Designing a nanobody against mouse Wdr54

An arginine sits on a short helix of mouse WD repeat-containing protein 54 (Wdr54), with acidic residues and leucine-bearing strands nearby. This patch is our site, and we are comparing a series of nanobody variants against it.

Here is the target: MFRRERSIPLRSSAAALSNNLSVLQLPARDLTHFGVVHGPSAQLLSAAPEGVPLAQRQLHVKEGAGVSPPLITQVHWCVLPFRVLLVLTSHRGIQMYESDGSVMVYWHALDSGDASSVQAMFARGIAASVHFICVGTCSGRVLVFDIPAKGPNIVLSEELAGHQTPITDIATERAQGQDGVADMVTADDSGVLCVWRSGPEFTLLTRIPGFGVPCPSVQLWQGIVAAGYGNGQVRLYDASTGALHVQISAHARTISALDLAPEVGKLLSAAEDTFVHIWKLNRNPESGSIEVEHCHGECISDTQVCGARFCDPLGSSFAVTGYDLAEILRFGTV

And here is the starting nanobody: EVQLLESGGGEVQPGGSLRLSCAASGFTFSSYEMSWYRQAPGKQREWVSHIHSGGKTNYAESVKGRFTISRDNAKNTLYLQMSSLRAEDTAVYYCARYSSWWAIEMDVWGQGTLVTVKP

Computed backbone of the complex, before any changes:
Amino acid sequence: MFRRERSIPLRSSAAALSNNLSVLQLPARDLTHFGVVHGPSAQLLSAAPEGVPLAQRQLHVKEGAGVSPPLITQVHWCVLPFRVLLVLTSHRGIQMYESDGSVMVYWHALDSGDASSVQAMFARGIAASVHFICVGTCSGRVLVFDIPAKGPNIVLSEELAGHQTPITDIATERAQGQDGVADMVTADDSGVLCVWRSGPEFTLLTRIPGFGVPCPSVQLWQGIVAAGYGNGQVRLYDASTGALHVQISAHARTISALDLAPEVGKLLSAAEDTFVHIWKLNRNPESGSIEVEHCHGECISDTQVCGARFCDPLGSSFAVTGYDLAEILRFGTV
Amino acid sequence: EVQLLESGGGEVQPGGSLRLSCAASGFTFSSYEMSWYRQAPGKQREWVSHIHSGGKTNYAESVKGRFTISRDNAKNTLYLQMSSLRAEDTAVYYCARYSSWWAIEMDVWGQGTLVTVKP
Repeated sequence: MFRRERSIPLRSSAAALSNNLSVLQLPARDLTHFGVVHGPSAQLLSAAPEGVPLAQRQLHVKEGAGVSPPLITQVHWCVLPFRVLLVLTSHRGIQMYESDGSVMVYWHALDSGDASSVQAMFARGIAASVHFICVGTCSGRVLVFDIPAKGPNIVLSEELAGHQTPITDIATERAQGQDGVADMVTADDSGVLCVWRSGPEFTLLTRIPGFGVPCPSVQLWQGIVAAGYGNGQVRLYDASTGALHVQISAHARTISALDLAPEVGKLLSAAEDTFVHIWKLNRNPESGSIEVEHCHGECISDTQVCGARFCDPLGSSFAVTGYDLAEILRFGTV
Repeated sequence: EVQLLESGGGEVQPGGSLRLSCAASGFTFSSYEMSWYRQAPGKQREWVSHIHSGGKTNYAESVKGRFTISRDNAKNTLYLQMSSLRAEDTAVYYCARYSSWWAIEMDVWGQGTLVTVKP
């Protein structure tokens, strides 16, 4: 059973964007860092479980030439084997910071093309895969950055072509992985999903066709692709075959966030219908079929949920952001 | 200069106890969060225990109930009381400091002290 805990105040409200909340879990320290997007800025916040606010920082879209508005799409802590980088995507490009947001170590400007200087250009979708950081773009290309163990020598090493519409989200395998290999799922505005395997070059393993509905949020866990769609469905696919195993009419409106607690196989879904639901994922050991149980439903009164994340690997607590809500709401088990 | 120096390691029989110490110098010890880590032969370094500047503690599941982290801010010393020791606790034990509350990496490590639990 979950109950409301002390909220964390924001300097401004959360933006009406899918996946506008990101967390970095530090369970050894009993600490969580939060990143919340609002317009041209991202707010970084830290809180212990007892709700004592520790500090805040703001990051902004890099100033520069261009006609695109300086709007942030996502912020995400990319945990790599040798370092952690905080990545910010926007309509102007990709900014990578040391994990505390204090120093920008890399900037990648998006080429706008010449014919449409007022066309919306943007990056969206961020995930770490082994020593790579992968970032989606509005063209459907996924940029792969090779991240050195130390220093600023970050290199764009590959571009992945598997999508023809803007990338919405990217997620890497949440289960304990194999040595130096990680699978990754990418999603787009048409609902197409691609599953990739990292390596000297990324290899496309599976392409799951869309059905005309955007897929704003994805997760990958133990070979299960969990996808949240603009029509409120959650779908569970086998990553290796692309077969649809489960289709749930989970929400009445667009799913704006999915998250996963990897140690217990719990999936969180959140939507513009003001609900957060928690599901338990399993595979039937006899048939290999993916199965799901509903565990918890929470109504977030008077707000459309824009972001939701577990705050620990066991799924004992989660945080929520809402449209025009000037606080991060928190929920924990008793 | 900032320094951490561990001591108290040694050989012990299974079920025995040891107390590790970590002497801190060169910084305001009471203001920093501190941890113990350990590294067994052929394995990656793993987190053991953590103590906040205010004294709140946390433990890895494998040591919970058997190990106790503590600090004496007047003596600038971090401790790890280990009891009910097992063969799998054999490792080099390190104390480490976080640079700030934002930090996700340790900025200062000790040289380590060896604990051997004889089979």

The structures are computed rather than measured, and every effect on binding reflects how a structure prediction model judges the interface. Numbering runs sequentially along each chain, without an antibody scheme. Each design makes one swap in the current lead, beginning with a nanobody that the model cannot place reliably on the target.

We begin in CDR3 with Y98D, and predicted binding is reduced. Neither version has a dependable pose, so contacts cannot tell us why aspartate does worse than the aromatic ring. Tyr98 stays.

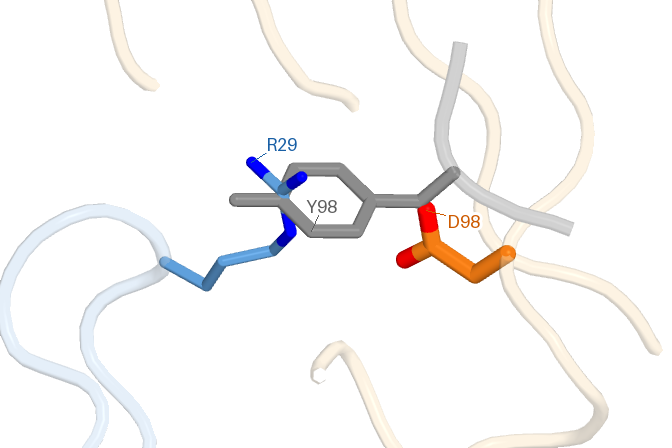
Y98D is shown beside target Arg29, with the old side chain gray, the new one orange and target residues blue, as in all the close-ups. These views use one predicted model apiece and draw its polar contacts as dashes; the text counts only contacts that most of the models share.

Over in CDR2, H52Y also reduces predicted binding. With histidine or the larger tyrosine, the nanobody's placement is uncertain, which again leaves no contacts to interpret. The starting design remains the current lead.

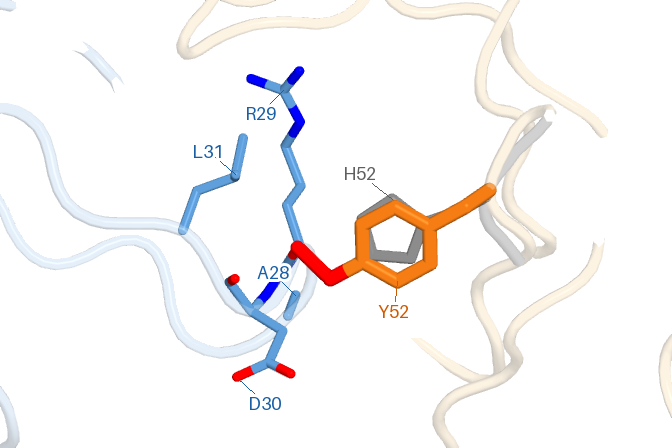
H52Y is shown with target Ala28, Arg29, Asp30 and Leu31.

At the same position, H52R improves predicted binding greatly. We now have a well-defined complex, in which the binder's Arg52 forms a salt bridge with target Glu50, hydrogen bonds to the backbone of target Arg29 and Asp30, and rests against Asp30. A long, positive side chain plausibly ties these points together in a way that neither ring can. This design becomes the current lead.

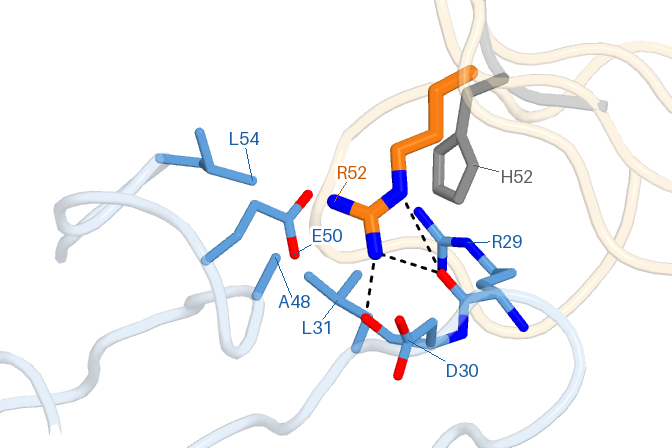
H52R is shown with target Arg29, Asp30, Leu31, Ala48, Glu50 and Leu54.

Still in CDR2, we take N58Q, and predicted binding is reduced. Asparagine hydrogen bonds to the backbone of target Pro27 and Ala28, whereas glutamine, one carbon longer, engages target Asp30 instead. Elsewhere, binder Trp101 gains contacts with target Ser46, and binder Ser100 loses its backbone bond to target Arg29. The shorter amide seems a better fit for the helix, and Asn58 stays.

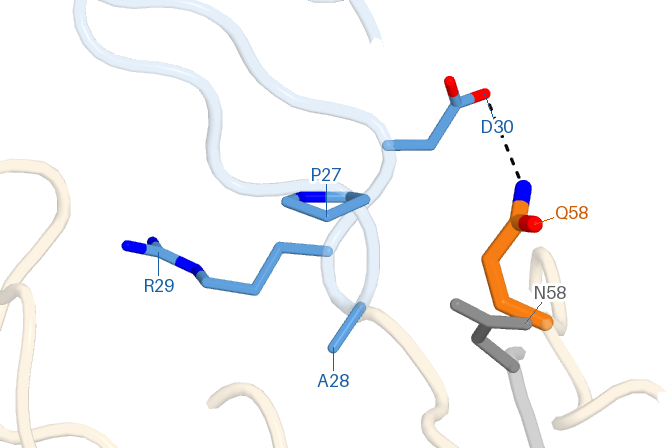
N58Q is shown with target Pro27, Ala28, Arg29 and Asp30.

The CDR3 swap S100V reduces predicted binding sharply. With serine, the backbone here hydrogen bonds to target Arg29; with valine, the model no longer settles on a pose. A branched, nonpolar side chain may disturb the loop, though there are no reliable contacts to confirm that. The swap is dropped.

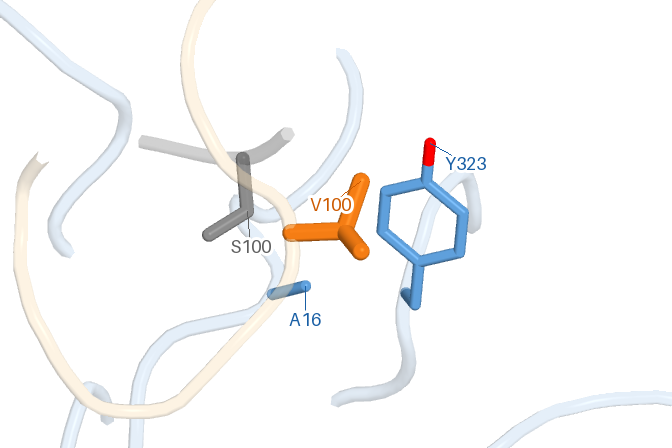
S100V is shown with target Ala16 and Tyr323, with the old binder laid onto the new pose.

With S100D, predicted binding is improved. The contact is the same backbone hydrogen bond to target Arg29, so it does not explain the gain. Perhaps aspartate supports the loop's shape, or its charge complements that arginine from a distance. Asp100 joins Arg52 in the current lead.

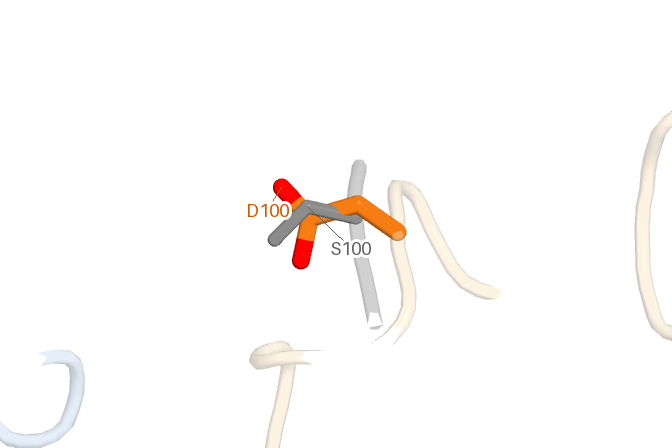
S100D is shown alone, with no target residue close enough to draw.

Further along CDR3 comes A103D, and predicted binding is greatly reduced. The backbone bond to target Arg29 survives, but the new carboxylate lies near the target's own Asp100. Repulsion between like charges is the likely cost, and the small, neutral Ala103 stays.

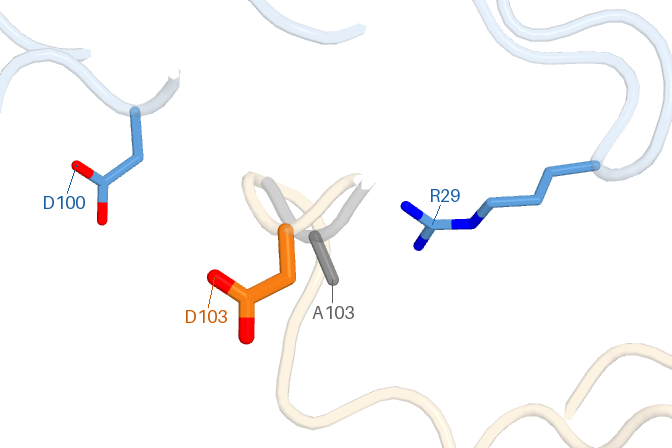
A103D is shown with target Arg29 and target Asp100.

Back in CDR2, K56R leaves predicted binding essentially unchanged. Lysine forms salt bridges with target Asp30 and Glu50 and leans against Glu50, and arginine does just the same. The two appear interchangeable here, so the current lead keeps lysine.

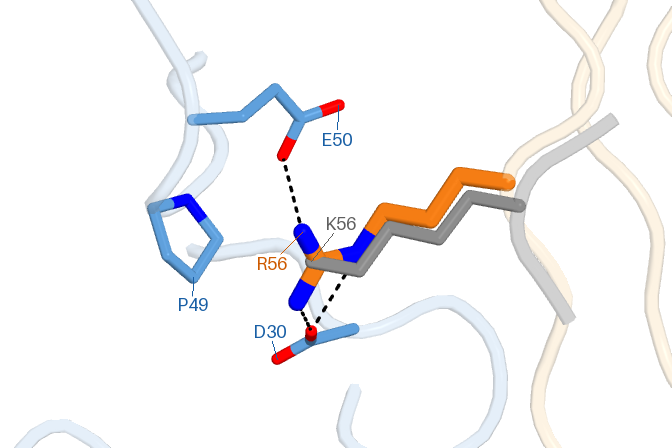
K56R is shown with target Asp30, Pro49 and Glu50.

Reversing the charge with K56D reduces predicted binding. The salt bridges disappear, and the aspartate sits close to target Glu50. The binder's Asp100 also ends up near the target's Asp100. Lost attraction and added repulsion probably both contribute, and this swap is set aside.

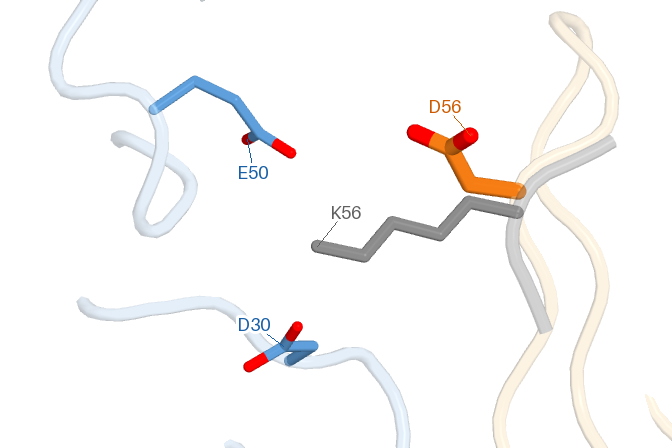
K56D is shown with target Asp30 and Glu50.

Now take K56H, which improves predicted binding. Histidine gives up lysine's salt bridges, but it hydrogen bonds to target Asp30 and still lies against Glu50. So a full positive charge is apparently unnecessary: a compact hydrogen bond donor may suit this spot, given that binder Arg52 already pairs with Glu50. His56 is carried into the current lead.

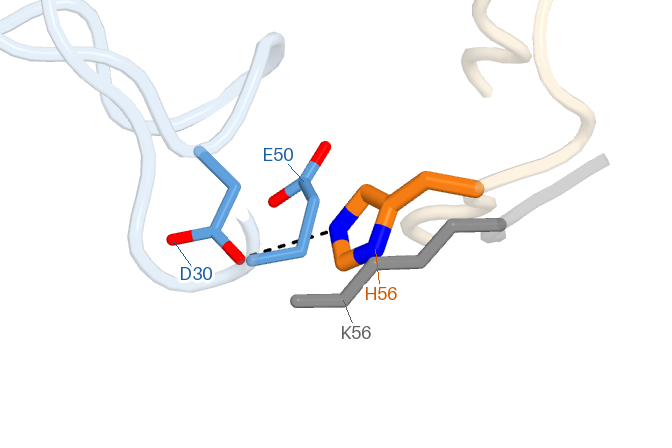
K56H is shown with target Asp30 and Glu50.

In CDR3, W102Y brings a large reduction in predicted binding. Tryptophan spreads across target His33, Leu44, Leu45, Ser46, Ala55, Gln56, Arg57 and Asp100, and its backbone hydrogen bonds to His33. Tyrosine adds a bond to the Leu44 backbone, but loses the His33 bond and the contact with Leu45, Ser46, Gln56 and Arg57. Binder Ile104 also leaves target Ser99, while CDR2 picks up some packing. The smaller ring presumably cannot cover these strands as the indole does, and Trp102 stays.

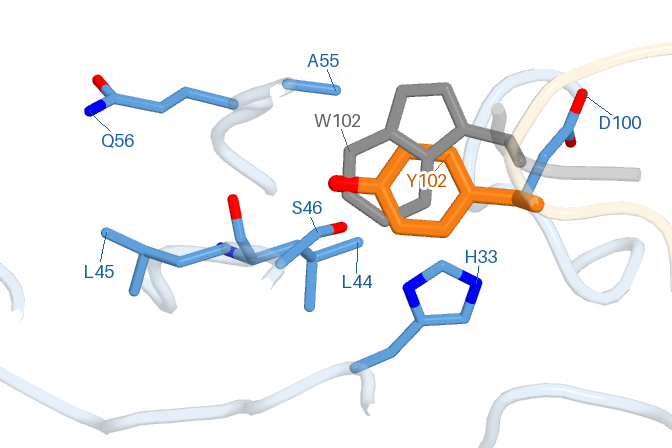
W102Y is shown with target His33, Leu44, Leu45, Ser46, Ala55, Gln56 and Asp100.

Returning to binder position 100 with D100L, we find predicted binding strongly reduced. The backbone bond to target Arg29 is gone, and leucine makes no lasting contact of its own. Binder Trp101 loses touch with target Leu31, although binder His50 and Ile104 gain packing on target Ala28 and Leu26, respectively. Together with the valine result, this suggests that the loop sits best with a small polar residue here. Aspartate remains.

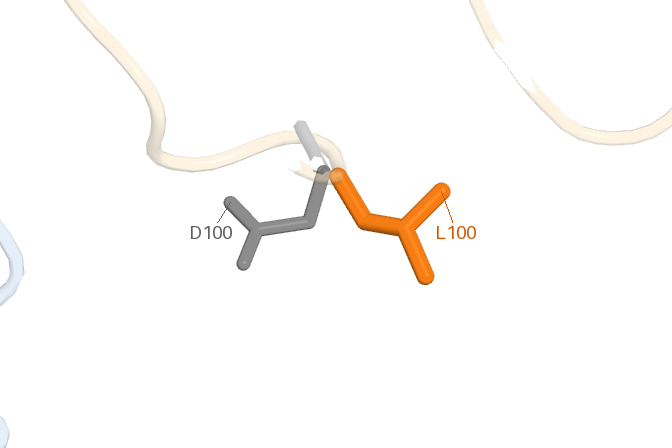
D100L is shown alone, with no target residue close enough to draw.

Next door, with W101M, predicted binding is about unchanged. Like tryptophan, methionine touches target Leu31, Leu54 and Ala55 and keeps a backbone bond to Arg29. Elsewhere, binder Arg52 and Asn58 gain packing, while Arg52 loses its hydrogen bond to target Asp30 and Trp102 loses its bond to target His33. The indole looks dispensable at position 101, but the current lead stays as it is.

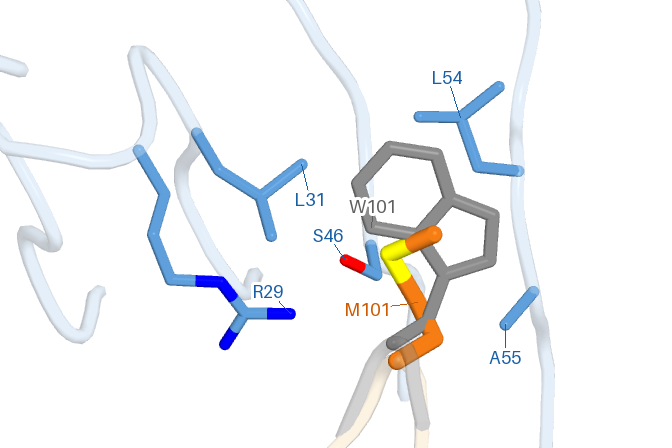
W101M is shown with target Arg29, Leu31, Ser46, Leu54 and Ala55.

The polar swap W101Q improves predicted binding. Glutamine keeps the backbone bond to target Arg29 and the contact with Leu31, but trades Leu54 and Ala55 for Ser46 and Pro53. It hydrogen bonds to their backbones and to the Ser46 side chain. Satisfying those polar groups probably offers more than the nonpolar contact of tryptophan or methionine, and Gln101 is kept.

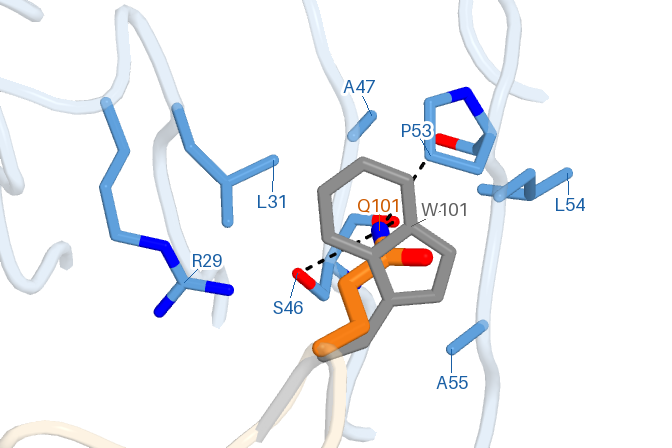
W101Q is shown with target Arg29, Leu31, Ser46, Ala47, Pro53, Leu54 and Ala55.

The best design of the series therefore carries H52R, K56H, S100D and W101Q. Its predicted binding is greatly improved over the start, and its interface is modelled with confidence.

Here is its sequence: EVQLLESGGGEVQPGGSLRLSCAASGFTFSSYEMSWYRQAPGKQREWVSHIRSGGHTNYAESVKGRFTISRDNAKNTLYLQMSSLRAEDTAVYYCARYSDQWAIEMDVWGQGTLVTVKP

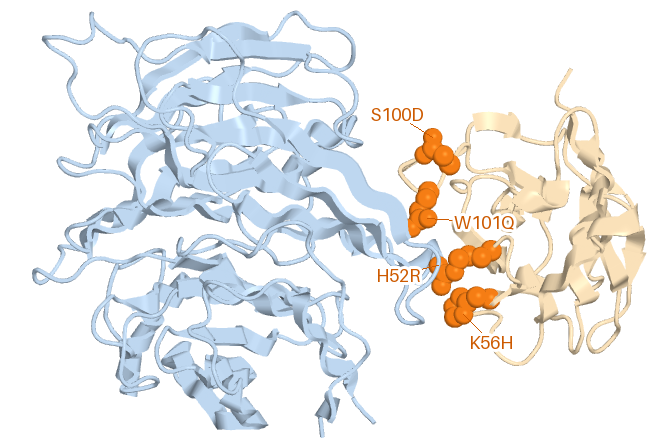
The whole final complex is shown with the target pale blue, the binder pale orange and the side chains that differ from the start as orange spheres.

So what does this target want? The predictions favor a binder that surrounds target Arg29. Binder Glu33 forms a salt bridge with it, His50 and Tyr98 lie against it, and the CDR3 backbone hydrogen bonds to it at positions 100, 101 and 103. In CDR2, they favor arginine at 52 and histidine at 56, facing target Asp30 and Glu50, with the short amide of asparagine at 58 along the helix backbone. In CDR3, they favor a small polar residue at 100, preferably aspartate, a hydrogen bonding glutamine at 101, and the broad ring of tryptophan at 102.

The predictions argue against aspartate at 56 or 103, where it meets the target's own acids, and against nonpolar side chains at 100, a longer amide at 58 or a smaller ring at 102. They also disfavor aspartate at 98 and tyrosine at 52, though those comparisons come without a reliable pose.